Designing a nanobody against an Acetobacter DsrE family protein

The target is a DsrE family protein from Acetobacter: MSHPETEKADTNRGLAFFLCDNDFNRLHSAFMLAASALAMNRKVILFATGLGTKTLCREDRFDAAWQAAEAGLTAQGIATMATLREMIVAMHADLLVCETGLRRTGLKAEDMIEGVKIVGIPTFLDLSHDYKVITF

The starting nanobody, numbered sequentially along its chain: QVQLQESGGGLVQAGGSLRLSCKASGIFDRFSYTTWYRQAPGKERELVALILKDGPTLTVDSVKGRFTISRDNVQNTVYLEMNNLKPEDTAVYYCNAGITETGRDYWGQGTQVTVSS

Predicted starting complex, target first:
């Protein structure tokens, strides 16, 4: 007489990622966690601000150091940031960027991948009300 | 006009196999990803597997080793090979495919898979 939908769906809290750092290794770990959460049917918000704003820009905006780190992951058989991000998009994460982050990095809305919404921190807090918030 | 058509569902005994197909018309070459979801009665829709245009795949743990996703660029089709089926795999299976550049995605109508003892 077991019922598989007891508490799982009601207590399966989403993860909201507050991405403010530009350290490649920290951001790669954040994307691995986000992709894993989505694969477990958890909702995911990625909110990029500050120097983390580059994580949601188009790939041609990655600098040479970033591209070298990507090549290193490929050589080791580890999923790249580009691959993880594509999977995160495919699994329908909510993608948000802070206007202040765009101004700090000199990036514009046109530089973001499609589907990214420009919002402020108050909107992020409202949207992530029932989420676990994780800072990277 | 973009249309996704699922096929290959049906009734099968436990331990059996099915191959689901998601056929796209029009813009198959532009899809950045294709994803299979399933929804059992009374349950939330859940991810099963995905394949990116350039080859990487993801398959959820509950079906890993039993289900394989693949892509056929000649027939413009994404397949889900389902082996060693179990009653808990019973669900409506949906394909979803999208284009990262436009943010557009498309859903099929779903195909029923029923696994009996």
């Amino acid at each position: 007489m077991s019922h598989p939908e007891t508490e799982k769906a009601d207590t399966n809290r989403g993860l909201a990622f507050f991405l403010c750092d530009n350290d490649f290794n920290r951001l790669h770990s954040a994307f691995m966690l986000a992709a894993s959460a989505l694969a477990m049917n958890r909702k995911v918000i990625l909110f990029a601000t500050g120097l983390g704003t580059k994580t949601l820009c188009r790939e041609d905006r990655f600098d040479a150091a970033w591209q070298a780190a990507e090549a290193g992951l490929t050589a080791q058989g580890i999923a790249t940031m580009a691959t993880l991000r594509e999977m995160i998009v495919a699994m329908h994460a909510d993608l948000l960027v802070c206007e202040t982050g765009l101004r700090r990095t000199g990036l514009k809305a046109e530089d973001m991948i499609e589907g990214v919404k420009i919002v402020g921190i108050p909107t992020f807090l409202d949207l992530s009300h029932d989420y676990k918030v994780i800072t990277f | 006009q973009v249309q996704l058509q699922e096929s290959g569902g049906g009734l099968v005994q436990a331990g059996g196999s099915l191959r689901l197909s998601c056929k796209a018309s029009g813009i198959f070459d532009r899809f950045s990803y294709t994803t299979w979801y399933r929804q059992a009665p009374g349950k939330e829709r859940e991810l099963v597997a995905l394949i990116l245009k350039d080859g990487p795949t993801l398959t959820v743990d509950s079906v890993k080793g039993r289900f394989t996703i693949s892509r056929d660029n000649v027939q413009n089709t994404v397949y889900l090979e389902m082996n060693n089926l179990k009653p808990e795999d019973t669900a409506v299976y949906y394909c979803n495919a999208g284009i990262t550049e436009t943010g557009r995605d498309y859903w099929g109508q779903g195909t029923q898979v029923t696994v009996s003892s």

All structures and binding effects described here come from computation, and none has been measured.

What does the swap T35M do in the binder's CDR1?

Result: It is predicted to be deleterious. T35 only grazes the target's A90, whereas the longer methionine rests against the target's M87, and the nanobody binds in a different pose. The extra bulk may not fit the original arrangement, and the starting design remains the baseline.

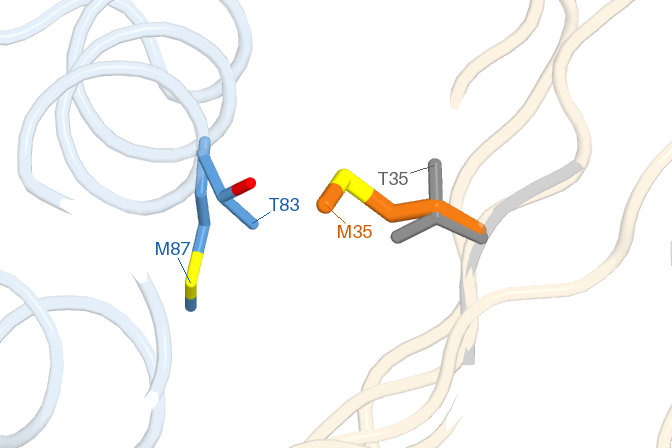
T35M near target T83 and M87, with the old binder laid onto the new pose and, as in all close-ups, the old side chain gray, the new one orange and target residues blue. The close-ups each come from a single predicted structure, whose polar contacts are dashed; some don't hold up in repeat predictions, and the text doesn't count them.

What happens when the charge is reversed in CDR3 with E101R?

Result: Predicted affinity is higher, and E101R joins the baseline. The glutamate lies at the edge of the target's E114, while the arginine brushes target R58, I113 and E114. Next door, binder T100 settles against target E86 and V89, though binder L47 loses its contact with target A39. The gain plausibly comes from removing an acid near another acid and seating the loop more snugly.

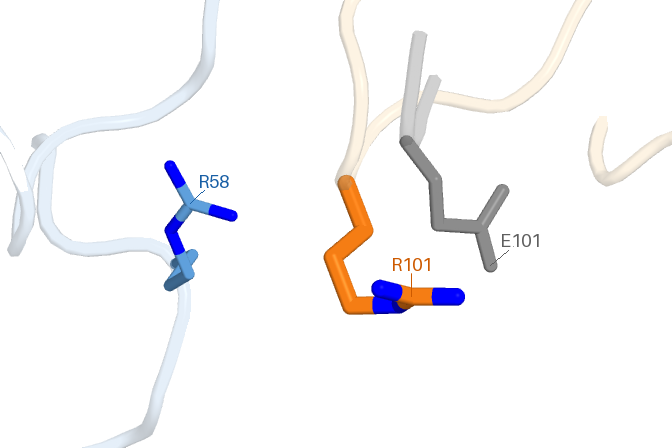
E101R, shown with target R58.

Does D29S in CDR1 make a difference?

Result: The swap is predicted to be neutral. Neither aspartate nor serine keeps a steady contact with the target, so losing the charge here seems to matter little. The baseline keeps D29.

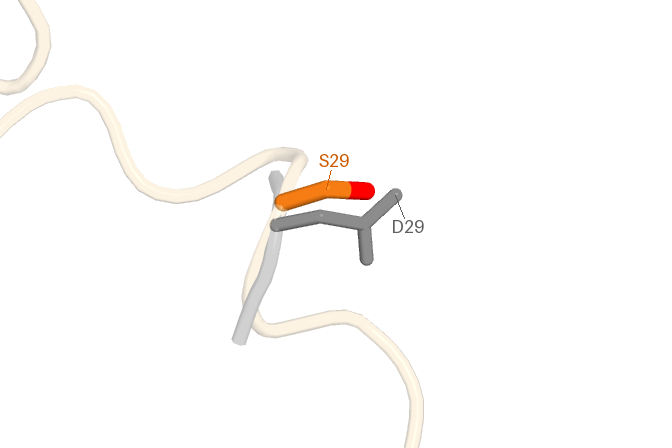
D29S, with no target residue close enough to draw.

How does the binder take T102S in CDR3?

Result: Computed binding stays about the same, and the swap is not carried forward. Threonine and serine both skim the target's E114, and binder V60 loses a contact with target A39 at no evident cost. Serine keeps the small size and the hydroxyl, which suggests that the threonine's methyl group is dispensable.

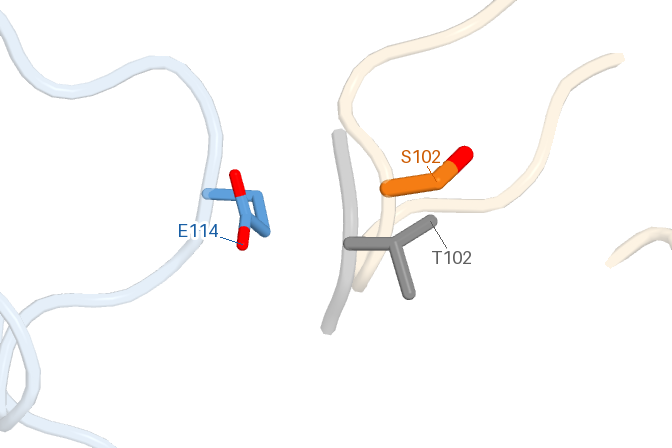
T102S beside target E114.

What about Y33F, which removes a hydroxyl from CDR1?

Result: Computed binding goes down, so Y33 stays. Both rings lie against the target's A90, and the contacts do not explain the loss. Since only the hydroxyl differs, a polar group on the ring may suit this spot better than a purely hydrophobic edge.

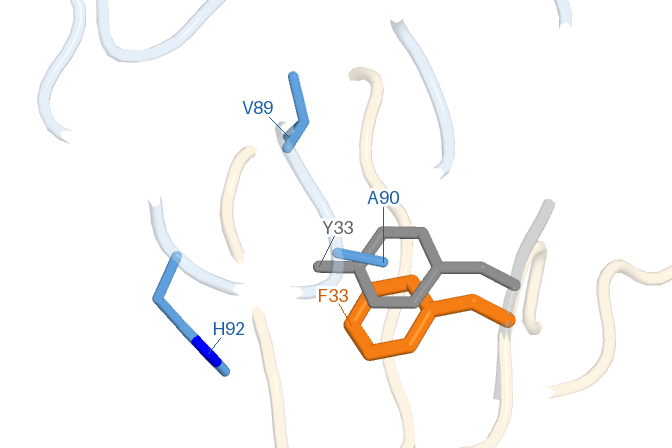
Y33F with target V89, A90 and H92.

Next is D105F in CDR3: how does an aromatic ring compare with an acid?

Result: This swap is predicted to destabilize the complex severely. D105 forms a hydrogen bond with the target's H92. Phenylalanine leans on the same histidine but cannot make that bond, and nonpolar contact appears to be a poor substitute for a polar partner. The baseline retains the aspartate.

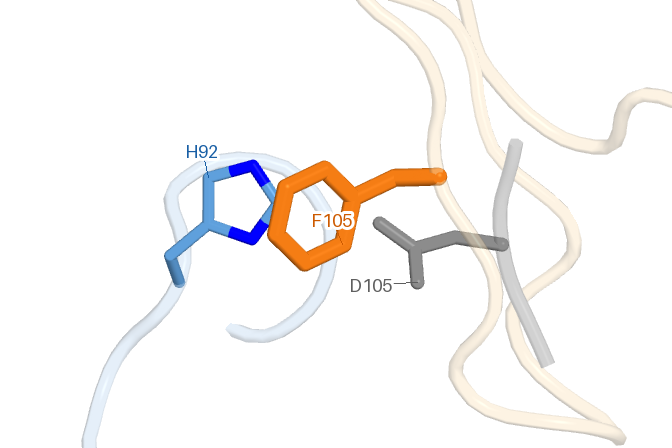
D105F next to target H92.

What does a larger side chain do in CDR2, with T57F?

Result: Predicted affinity is essentially unchanged. Like the threonine, the phenylalanine makes only glancing contact with the target's M87. The ring probably points away from the interface, where its extra surface adds little, and it is not adopted.

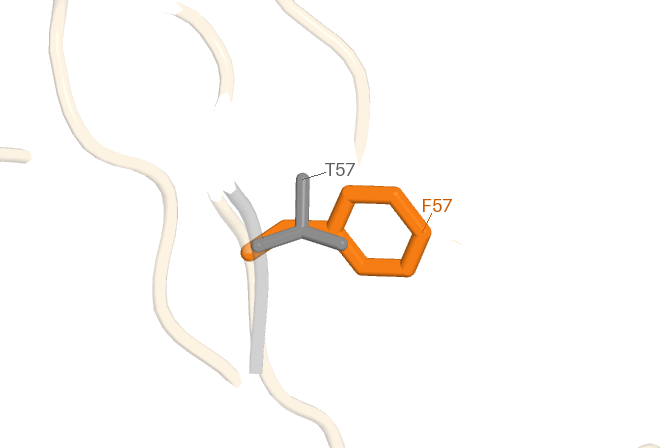
T57F, with no target residue near enough to be shown.

Back in CDR1, what is the effect of Y33D?

Result: Predicted affinity is much lower, and the baseline stands. The tyrosine lies against the target's A90, but the short, charged aspartate finds no lasting partner. The pose shifts and CDR2 loosens: binder L50 loses target M87, binder P56 loses target T83, and binder L58 loses target M91. The ring therefore seems to help position the hydrophobic face of the binder as well as making a contact of its own.

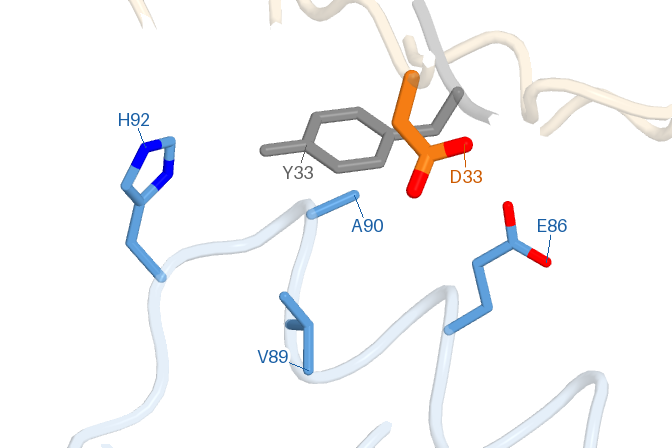
Y33D with target E86, V89, A90 and H92.

And Y33P at the same position?

Result: It is predicted to be strongly deleterious and is set aside. Proline gives up the contact with target A90, and the pose moves here too. Binder L58 parts from target M91, binder T100 loses both its hydrogen bond and its packing with target E86, and binder D54 ends up near that same glutamate, acid against acid. Binder R101 does gain contact with target E114. Losing the ring is the likely problem again, perhaps compounded by proline's constraint on the backbone.

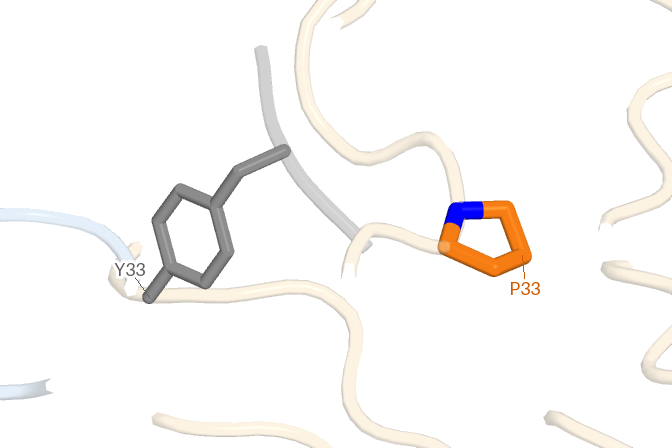
Y33P, with the old binder laid onto the new pose and no target residue close enough to draw.

What happens when G103V adds a side chain to CDR3?

Result: Computed binding goes down sharply, so the glycine stays. G103 sits at the fringe of the target's E114, and valine has no steady contact with the target. So small a change in contacts hardly accounts for the drop. Glycine can adopt backbone angles that other residues find costly, and the loop may depend on that freedom.

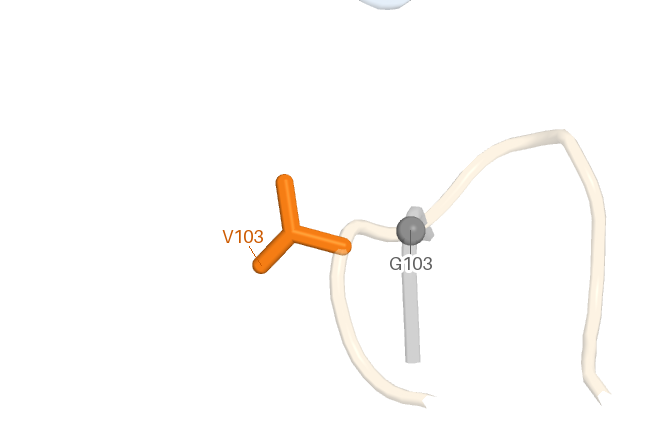
G103V, with the old binder laid onto the new pose and no target residue within drawing range.

One position along, how does the charge reversal R104E fare?

Result: It is predicted to be beneficial and enters the baseline alongside E101R. Neither the arginine nor the glutamate holds a steady contact with the target, and the changes appear elsewhere. Binder R101 forms a salt bridge with target E59, binder T100 reaches target I113, and the framework residue W107 comes to rest on target H92. The effect looks indirect: replacing a positive charge close to R101 may let CDR3 settle into a better-fitting shape.

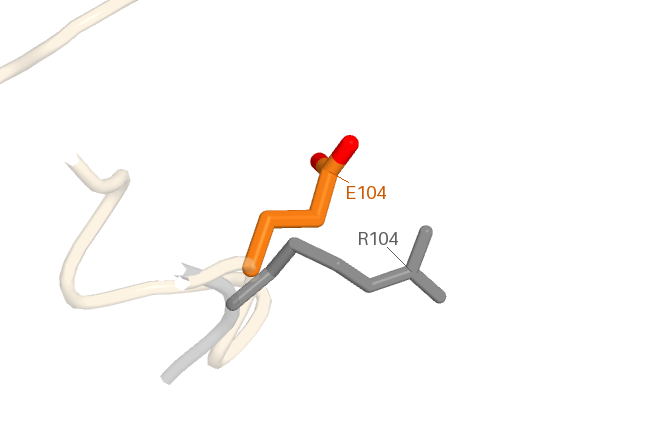
R104E, with no target residue close enough to appear.

What comes of shortening a CDR2 leucine with L52V?

Result: The swap is predicted to be highly deleterious, and L52 is kept. The leucine spans T83, E86 and M87 on a target helix. With valine, the complex can no longer be modelled with confidence, so there are no reliable new contacts to compare. Valine is shorter and branches closer to the backbone, and it may simply fail to cover this patch.

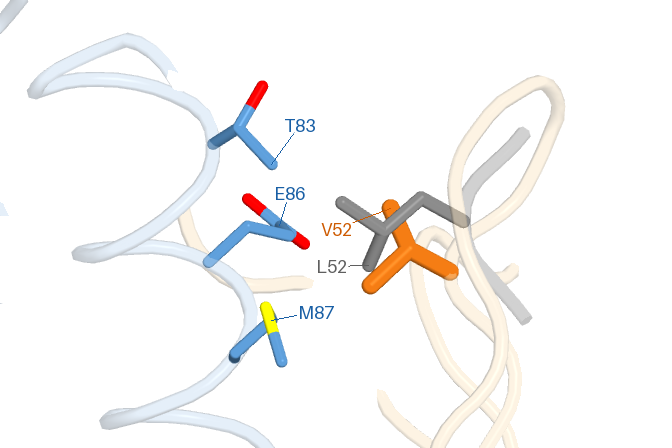
L52V with target T83, E86 and M87.

How does G103L behave in CDR3?

Result: Predicted affinity is lower, which leaves the baseline as it is. Leucine presses against the target's E114, which glycine only skirts, and contacts form between binder L47 and target A39 and between binder T100 and target A90. However, the framework residue Y37 loses its hydrogen bonds to the target's A90 backbone and H92, along with its packing against H92. Taken with the valine step, this suggests that a bulky side chain here disturbs how the binder sits, even when it finds something to touch.

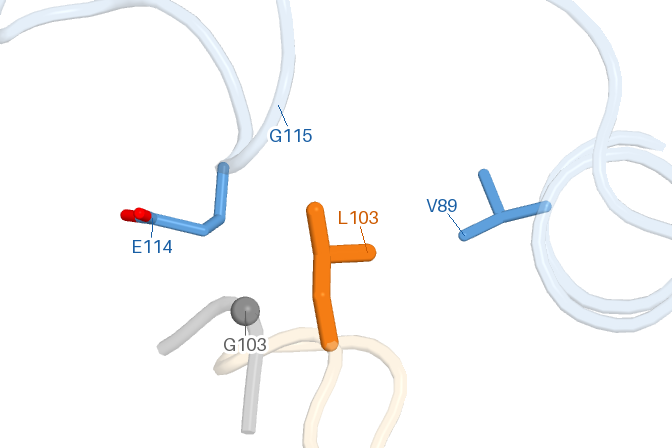
G103L with target V89, E114 and G115.

What does the polar swap T102N do to the same loop?

Result: Computed binding falls steeply, and T102 stays. The threonine lightly contacts target R58 and E114, and asparagine keeps only the touch on E114. More telling are the losses around it: the hydrogen bond from binder Y37 to target H92, the contact of binder T100 with target I113, and the backbone hydrogen bond between binder R101 and target R58. Since serine is tolerated on the earlier baseline, a small hydroxyl side chain may support the loop in a way that the larger amide cannot.

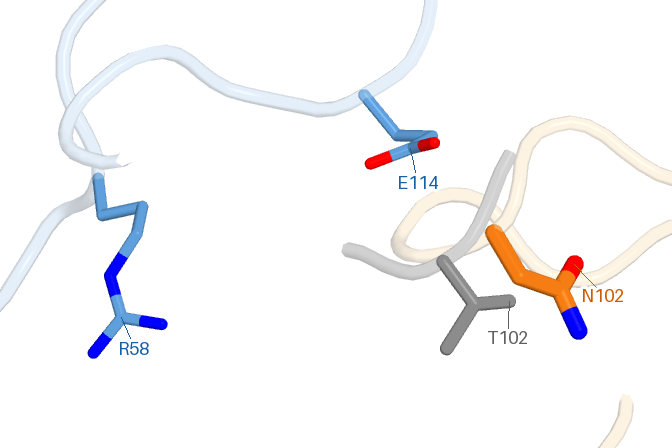
T102N with target R58 and E114.

How does lysine compare with arginine in CDR3, in the swap R101K?

Result: The change is predicted to be neutral. Lysine preserves both the backbone hydrogen bond with target R58 and the salt bridge with target E59. What seems to count is a long, positively charged side chain, which either residue supplies. The baseline continues with arginine.

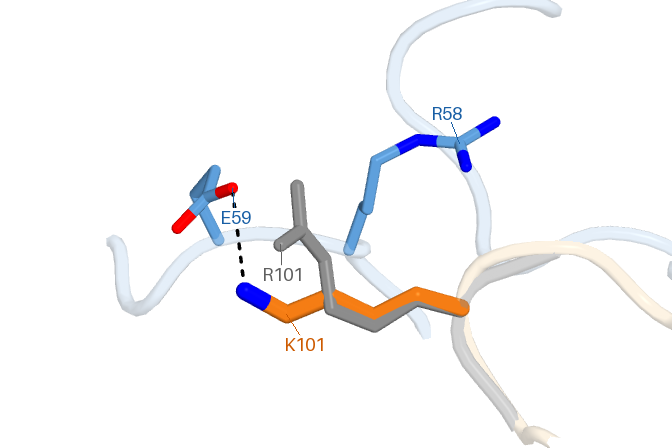
R101K with target R58 and E59.

What does T57W do in CDR2?

Result: Computed binding holds roughly level, and the swap is not taken up. Tryptophan, like threonine, only brushes the target's M87. Binder Y37 loses its hydrogen bond to the target's A90 backbone and binder L52 loses target T83, without a clear net penalty. As with phenylalanine, a large ring appears to have little to engage here.

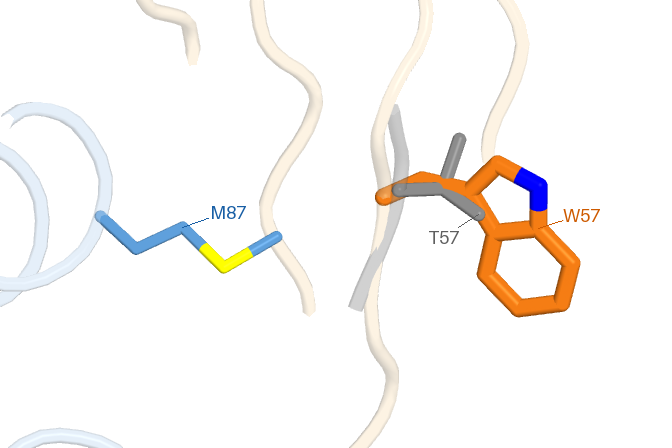
T57W near target M87.

What is the effect of Y33H in CDR1?

Result: Predicted affinity is about the same, so the baseline keeps its tyrosine. Y33 now covers target V89 and A90, and histidine retains the contact with A90. Although the other variants are judged against an earlier baseline, the pattern suggests that this position prefers an aromatic ring bearing a polar group. Tyrosine and histidine offer both features, while phenylalanine, aspartate and proline do not.

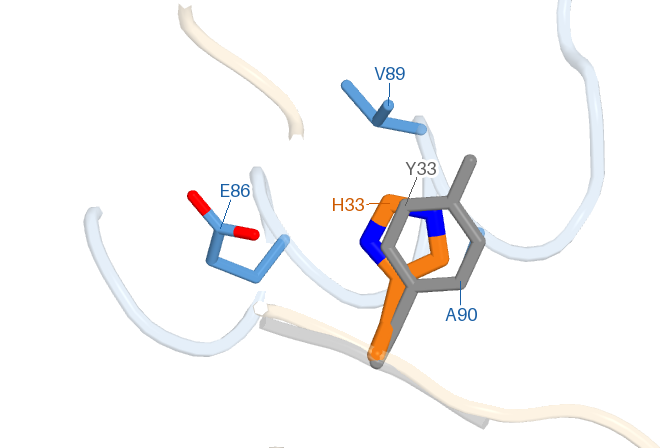
Y33H with target E86, V89 and A90.

The best design overall carries E101R and R104E. Its predicted affinity is much higher than that of the starting nanobody, and its interface is modelled with confidence.

Its sequence is: QVQLQESGGGLVQAGGSLRLSCKASGIFDRFSYTTWYRQAPGKERELVALILKDGPTLTVDSVKGRFTISRDNVQNTVYLEMNNLKPEDTAVYYCNAGITRTGEDYWGQGTQVTVSS

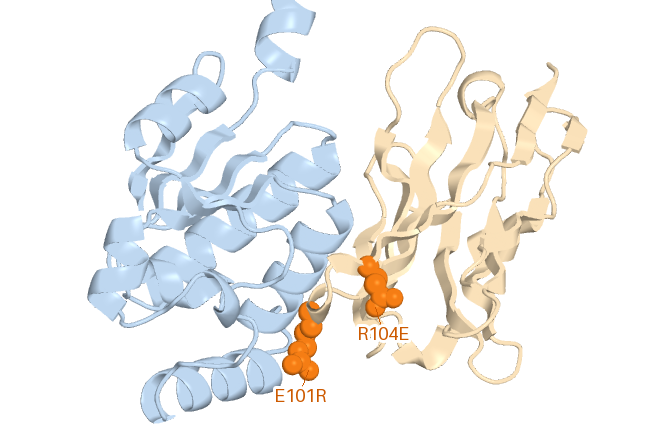
The whole final complex, with the target pale blue, the binder pale orange and the side chains that differ from the start shown as orange spheres.

So what does this target want from a binder? The predictions favor hydrophobic cover for the helical surface formed by target A39, T83, M87 and M91. Binder L50, L52, P56 and L58 provide it, helped by L47, which also makes a backbone hydrogen bond with target N41. Position 52 appears to need the reach of leucine. Beside this patch, target V89 and A90 are best met by a polar aromatic ring, tyrosine or histidine, at binder position 33.

Around that core, the models favor polar partners. Target E86 takes hydrogen bonds from binder S32 and T100, and T100 also fits against target V89 and I113. Target H92 hydrogen-bonds with binder Y37 and D105 and is flanked by W107, while Y37 also bonds to the target's A90 backbone. In CDR3, the preferred pattern is arginine or lysine at 101 to pair with target E59, threonine or serine at 102, glycine at 103, and glutamate over arginine at 104.

The predictions argue against shortening binder L52, removing the ring or its polar group at 33, trading D105 for a hydrophobic ring, and adding bulk at 35, 102 or 103. The swaps tried at 29 and 57 make little difference. A new contact alone is a poor guide here, since the predicted gains come from charge swaps in CDR3 that leave the hydrophobic core largely intact.